Mutations in a minibinder against a GAF domain-containing protein

The target is a GAF domain-containing protein from Comamonadaceae.

Target sequence: MFLDYDPDDLDVTISELLVATSDSADPDLPPAVPAVLKLLRNRLGMDVAFVSQIADGRRTIKAVDSAPDFAPLQEGTSDPVEETWCQRVVEGRLPERMENAAAYVASGKAPKPEFPIGTHLSTPVRLPEGTVYGTLCCFSRGIRADADIDRLRYTANLLASRLALRPEGSQPED

Starting binder sequence: DDNDEKIESILFILEAIDYFYKDDDPDIRDAARLVREIVENGGSEKEKRRVARRIRYYIENGKNPKVARALLRILESL

This is the structural model for those sequences.
Amino acid sequence: MFLDYDPDDLDVTISELLVATSDSADPDLPPAVPAVLKLLRNRLGMDVAFVSQIADGRRTIKAVDSAPDFAPLQEGTSDPVEETWCQRVVEGRLPERMENAAAYVASGKAPKPEFPIGTHLSTPVRLPEGTVYGTLCCFSRGIRADADIDRLRYTANLLASRLALRPEGSQPED
Amino acid sequence: DDNDEKIESILFILEAIDYFYKDDDPDIRDAARLVREIVENGGSEKEKRRVARRIRYYIENGKNPKVARALLRILESL
């Protein structure tokens, strides 16, 4: 009976959330974020989904869900914002939906990545008081011409509202 | 507080599932609604078993069995 045994499955991630504290999750993020990233990645047919935080001139990868055969990002990695696509999206210098990211690299609008990126979606996570927490992003190695930016935007809004609703000491102030 | 955080996590996941599937999959829409009602209002063990049987039917017959299985896992944690 091995028909349902897939560690990439959403129900496995949810079971792990419900019975144990994840050591790989950032304690400042809602604990459900890994499951929500897996749901989003699978819904959009993407290879990687992640949350980044932008603070103090740096972009830090806070949570990642990746396809089993392709895990280019590591949680906790921090880079100067000026080197990141995330900051360019926040500033409006890159679009939220890049169906073919290679064209933006070729034109010099996006820095060259160290791993293959075909379709790239990224949207700011804007807290209710207007502060940008960071970005919610997903991408695939290949082209996904039907990638749905609206699901990413909605998910970013859910995340922002949950960041604002944290039970203690982490709530943003108006 | 750990129980409050668990419930908040479940509600976040349920809201995402509902948004992603409510227009495309009436079985997932129904299952997510039923699980959310138990989360918010409580449910007897009899009610939980009834909902579990319905979700198992969706796992076997529906368009999105992996999402239905996730909903069943959530229900079983309650």

All structures and effects on binding described here come from computation, and none has been checked by experiment.

The first step makes the mutation I13->M in the binder's first helix, where the isoleucine rests against target residues I14, A32 and A35. The predicted effect is negative. Methionine keeps I14 and A35 and reaches L17, but it leaves A32, and farther along the helix binder D24 loses its salt bridge to target R151. A compact, branched side chain probably fills this hydrophobic spot better than a long, flexible one.

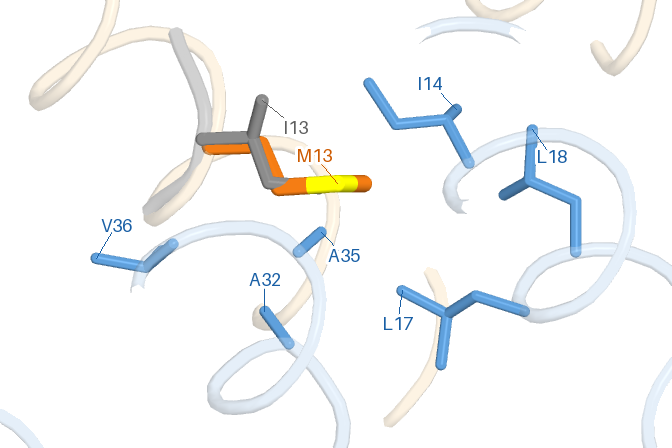
The I13->M site with target I14, L17, A32 and A35, showing the old side chain in gray, the new one in orange and target residues in blue. Throughout, dashed lines are the polar contacts of just the one model drawn; the discussion ignores those that don't recur across predictions.

With the starting design still the parent sequence, the next step is Y19->R + I74->Y. Binder Y19 lies against target R151 and Y154, while I74, in the fourth helix, touches target I14. The pair is expected to hurt badly. The new tyrosine still meets I14, but the arginine retains only Y154, and binder F20 also loses its packing against R151. A positive charge may be unwelcome so near that target arginine, although the extra bulk at position 74 could also be responsible.

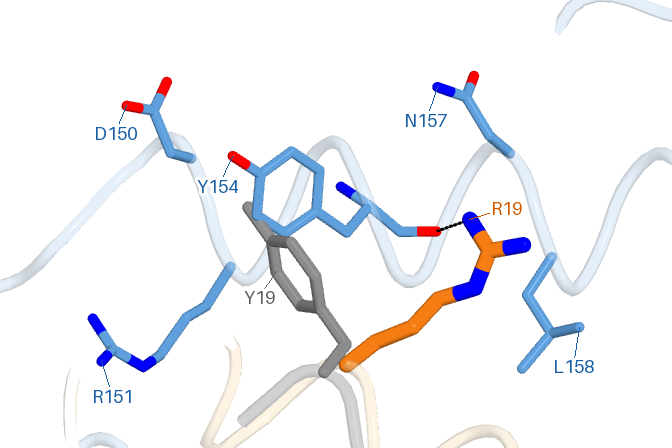
The Y19->R site with target R151, Y154 and L158.

I13->W + F20->W enlarges two hydrophobic residues of the first helix. Binder I13 contacts target I14, A32 and A35. F20 sits among target L39, L40, R43 and R151, and its backbone hydrogen bonds to both arginines. This step is predicted to be strongly deleterious. W13 trades A32 for V36, while W20 adds L44 and a hydrogen bond to T155 but gives up the backbone bond to R43. Despite the new contacts, one or both rings may be too large for the helix to seat well.

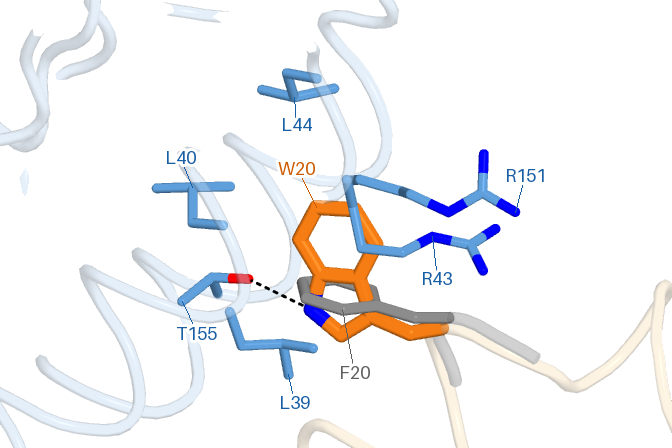
The F20->W site with target L39, L40, R43, L44, R151 and T155.

In L11->W + S77->M, the binder's leucine only grazes target R162, and its serine, near the end of the fourth helix, touches target L18. Together the mutations are predicted to be neutral, so the parent sequence is kept. Tryptophan remains just as marginal to R162, and methionine meets the same L18. Both positions seem to lie at the rim, where these larger side chains find no new partner.

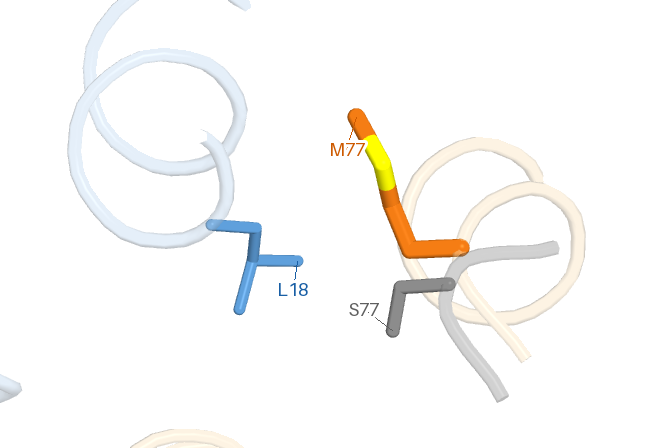
The S77->M site with target L18.

Y21->N replaces a binder tyrosine whose one partner is target R43. The mutation is expected to hurt severely. The variant cannot be placed reliably on the target, so its contacts are unknown. An aromatic ring can lie along an arginine side chain and attract its positive charge, which a small amide does poorly, and this may be what is missing.

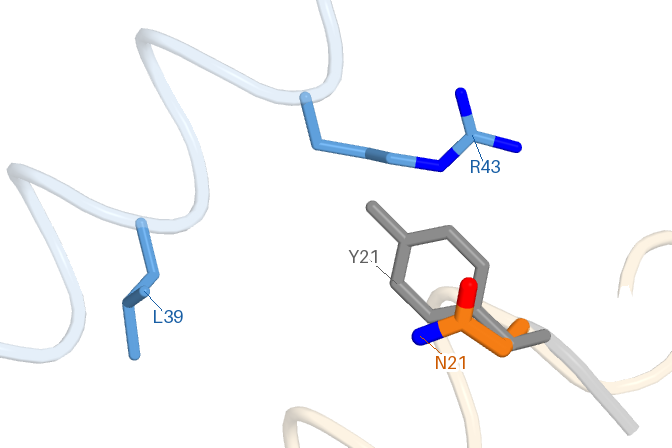
The Y21->N site with target L39 and R43.

The charge reversal E15->K acts on a binder glutamate that lies against target L158 and forms a salt bridge with target R162. Its predicted effect is strongly negative. Lysine keeps the L158 contact but not the salt bridge, and elsewhere binder F12, I17 and A70 part from target P30, L39 and L10, respectively. Repulsion between the lysine and R162 is a likely cause, and it may unsettle the wider interface.

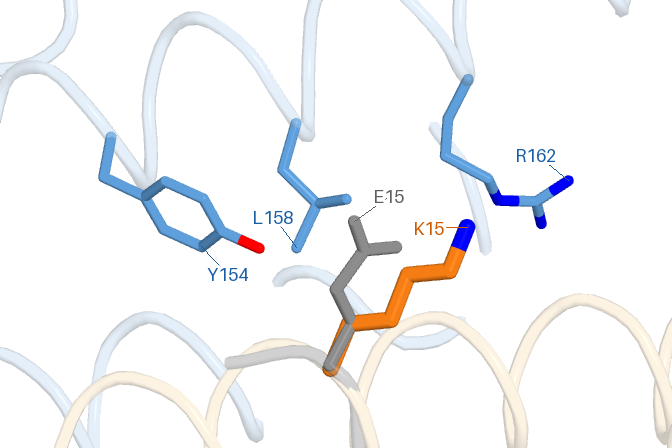
The E15->K site with target Y154, L158 and R162.

Near the start of the first helix, K6->W exchanges a lysine that leans on target L18 for a large aromatic residue. This is predicted to be highly deleterious. Tryptophan touches the same leucine and no other change in contacts appears, so the contacts do not explain the result.

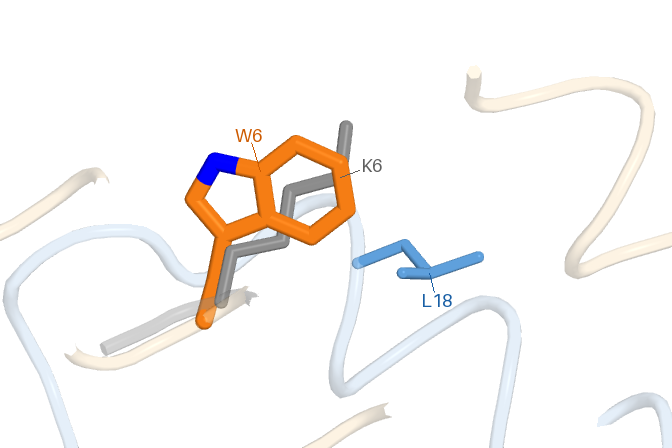
The K6->W site with target L18.

E15->D shortens by one methylene the binder glutamate that contacts target L158 and pairs with R162. The change is expected to help, and the variant becomes the parent sequence. Aspartate preserves both interactions. With the partners unchanged, the gain plausibly comes from a shorter side chain that fits more easily beside L158 and has less freedom to lose on binding.

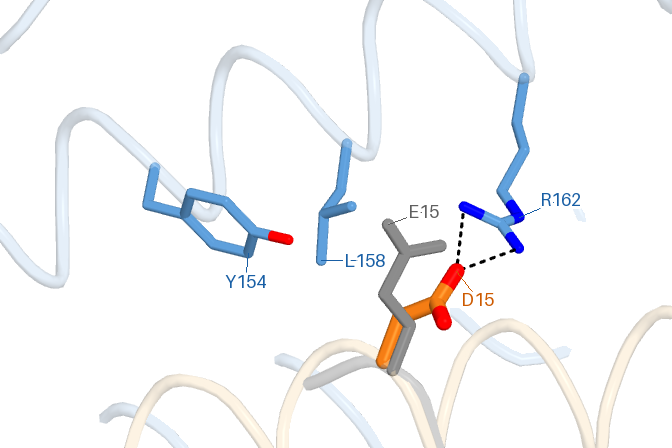
The E15->D site with target Y154, L158 and R162.

On this new parent sequence, L11->F alters the binder leucine at the fringe of target R162. The predicted effect is negative. Phenylalanine makes no closer approach to the arginine, and the differences lie elsewhere. Binder A16 gains target V36 and binder R69 forms a salt bridge with target D11, but F20 loses its backbone hydrogen bond to target R151 and I74 leaves target I14. A small shift of the whole binder may be involved, though the contacts do not show why phenylalanine is costly where tryptophan, in a double mutation, was tolerated.

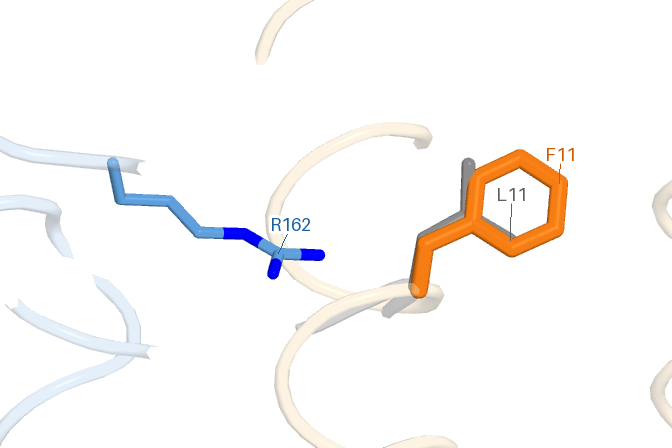
The L11->F site with target R162.

Y21->G removes the binder side chain that lies against target R43. The mutation is predicted to be severely deleterious, and no dependable model of the complex emerges. Glycine can weaken a helix, but asparagine fared similarly here, so loss of the ring is the simpler explanation for both.

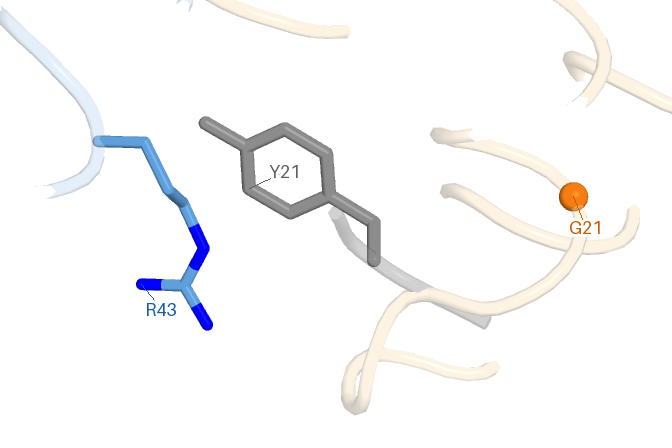
Y21->G overlaid on the pose of the parent sequence, with target R43.

K66->E reverses a charge in the binder's fourth helix. This lysine formed a salt bridge with target D9 in the starting design, but in the present parent sequence it merely brushes target L10. Little or no effect is predicted, and the mutation is not kept. Glutamate is equally remote from L10, suggesting that the position is exposed enough to accept either charge.

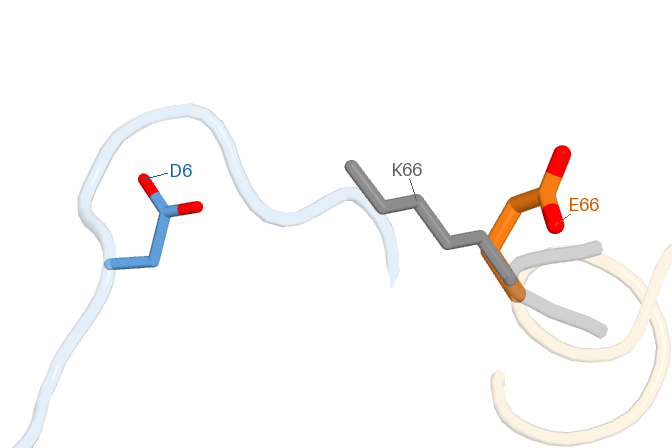
The K66->E site with target D6.

The next step is A16->K + S77->I. Binder A16 faces target V36, L39 and L158 with only light contact, and S77 touches target L18. The combination is expected to hurt greatly, and it leaves the binder's position on the target uncertain. Lysine is the likelier cause, since it would push a long, charged side chain into a tight hydrophobic space, whereas position 77 earlier accepted methionine. Neither mutation is tested alone, however.

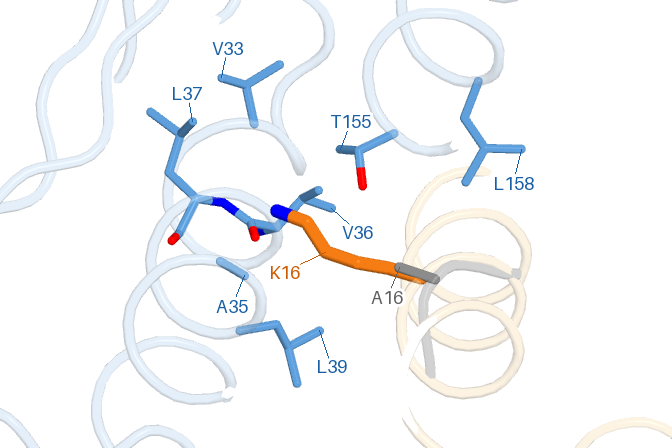
A16->K overlaid on the pose of the parent sequence, with target V36, L39, T155 and L158.

D15->S takes the charge from the binder aspartate that touches target L158 and pairs with R162. It is predicted to be neutral, and D15 stays in the parent sequence. Serine keeps the L158 contact, while the salt bridges to R162 from both this position and binder E8 disappear. The ion pair therefore seems dispensable. Taken together, the variants at position 15 suggest that being short and free of positive charge matters more than being acidic.

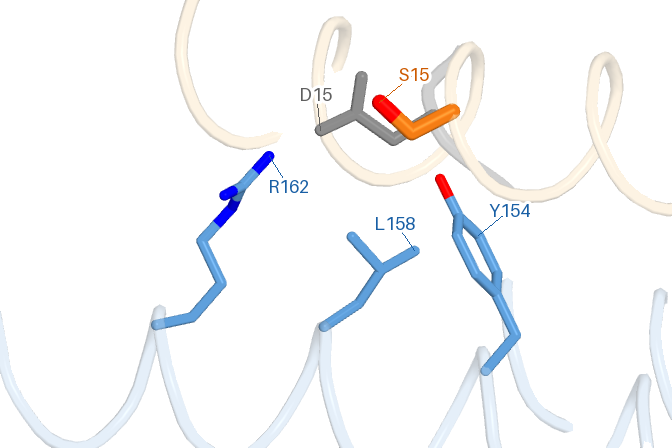
The D15->S site with target Y154, L158 and R162.

Y19->N + R73->I changes both contacting helices. Binder Y19 lies against target R151 and Y154, and binder R73 hydrogen bonds to target S15. The pair is predicted to be beneficial, and both mutations enter the parent sequence. N19 keeps Y154, hydrogen bonds to T155 and the backbone of R151, and makes a further bond to R151 through its own backbone. I73 gives up S15 and rests against target D11. Elsewhere, binder A16 meets target V36 and R69 pairs with target D11, while I74 loses target I14. A short amide may let the first helix settle closer and form well-aimed hydrogen bonds, but its contribution cannot be separated from that of the isoleucine.

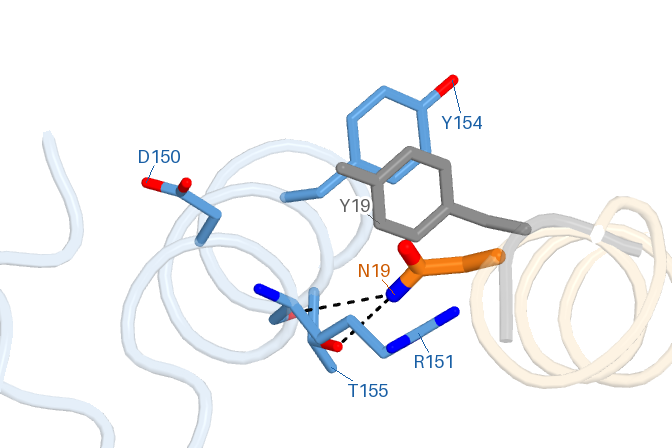
The Y19->N site with target R151, Y154 and T155.

E5->Y + I73->Y introduces tyrosines where the binder's glutamate touches target P31 and its isoleucine touches target D11. The predicted effect is negative. Binder Y5 keeps P31, adds target S22 and R166, and hydrogen bonds to the latter, while Y73 stays against D11. Binder D2, K66 and I74 also gain interactions, with target S22, D9 and I14, respectively. These additions do not account for the outcome, and they show that a more extensive interface need not be predicted to bind better.

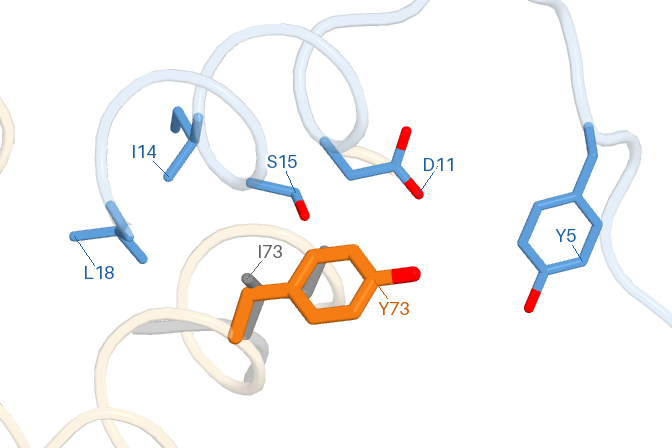
The I73->Y site with target D11, I14, S15 and L18.

In L11->I + Y21->L, the binder's leucine is scarcely within reach of target R162, and its tyrosine lies against target R43. This step is expected to hurt substantially, and the modeling yields no trustworthy arrangement of the two proteins. The earlier single mutations make the loss of Y21 the probable cause, which would mean that hydrophobicity alone cannot replace the ring. A contribution from the isoleucine remains possible.

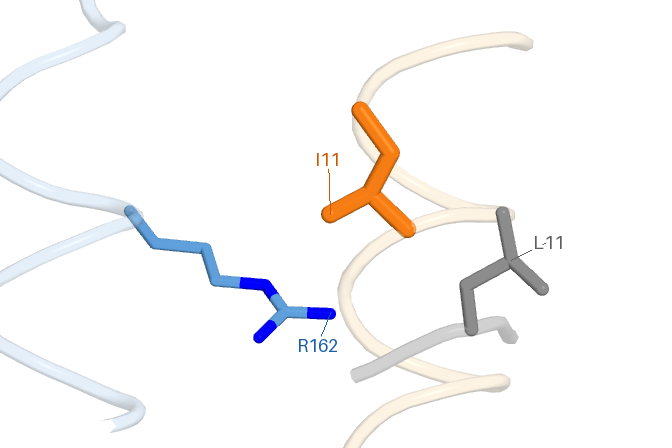
L11->I overlaid on the pose of the parent sequence, with target R162.

F12->Q puts a polar side chain in place of a binder phenylalanine surrounded by target P30, A32, V36, L158, L159 and R162. It is predicted to be strongly deleterious, with no well-defined binding mode. The ring spans a largely hydrophobic hollow between target helices. Glutamine would probably fill it poorly and bury an amide with few hydrogen-bonding partners.

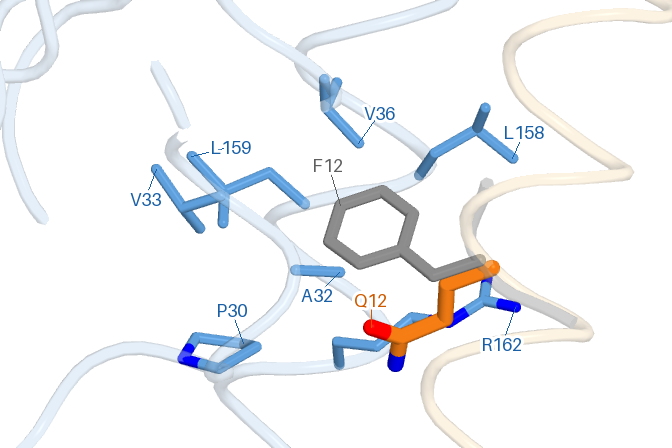
F12->Q overlaid on the pose of the parent sequence, with target P30, A32, V36, L158, L159 and R162.

A16->P + Y21->V changes the binder alanine that now touches target V36 and the tyrosine beside target R43. The predicted effect is large and negative, and again the complex cannot be modeled with confidence. Either mutation could suffice. Proline lacks the backbone NH needed in the middle of a helix, and valine, like the other replacements for Y21, offers R43 no aromatic face.

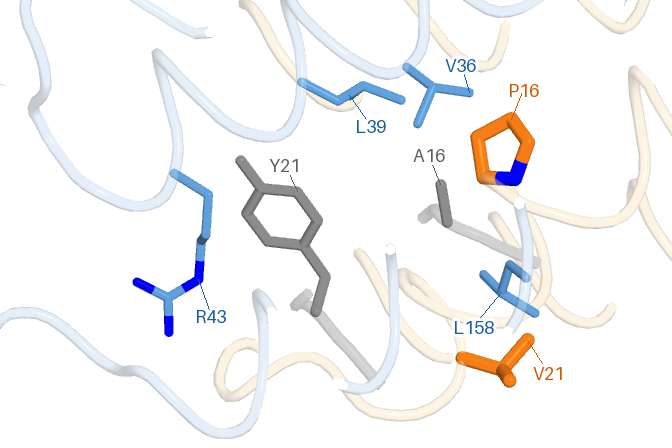
A16->P + Y21->V overlaid on the pose of the parent sequence, with target V36, L39, R43 and L158.

The best design overall carries E15->D + Y19->N + R73->I. It is predicted to bind much better than the starting design, and its interface is modeled with confidence.

Final binder sequence: DDNDEKIESILFILDAIDNFYKDDDPDIRDAARLVREIVENGGSEKEKRRVARRIRYYIENGKNPKVARALLIILESL

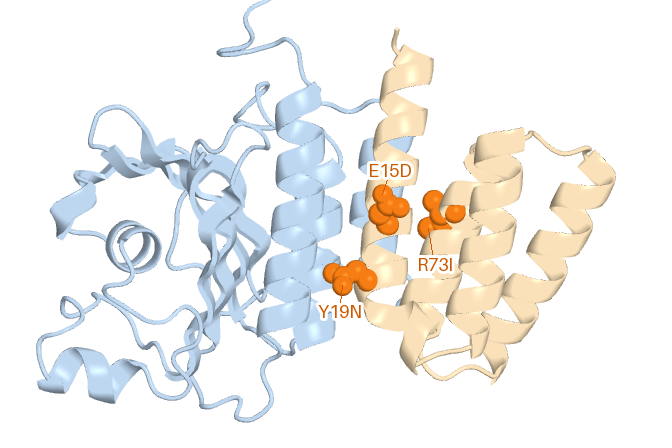
The final complex, with the target in pale blue, the binder in pale orange and side chains that differ from the start as orange spheres.

Against this target, the predictions favor a binder whose first helix carries most of the interface with closely fitted hydrophobic side chains. They favor phenylalanine at position 12 in the hollow around target V36, L158 and L159, isoleucine at 13 against target I14, A32 and A35, and tyrosine at 21 beside target R43. Alanine at 16 and phenylalanine at 20, near target V36 and L39, also appear worth keeping, though they were changed only in pairs. Short polar residues suit the edge along the target helix from R151 to R162: aspartate or serine at 15, and asparagine at 19, the latter favored together with isoleucine at 73. Binder D24 pairs with target R43 and R151, and the fourth helix adds support near target L10, D11 and L18, with some freedom at positions 66 and 77.

The predictions disfavor positive charge facing target R162, and possibly R151, as well as a polar replacement for F12, loss of the ring at 21, and long or helix-breaking residues at 16. Added aromatic bulk, whether in the core or at the rim, is at best predicted to be neutral, even when it creates new contacts.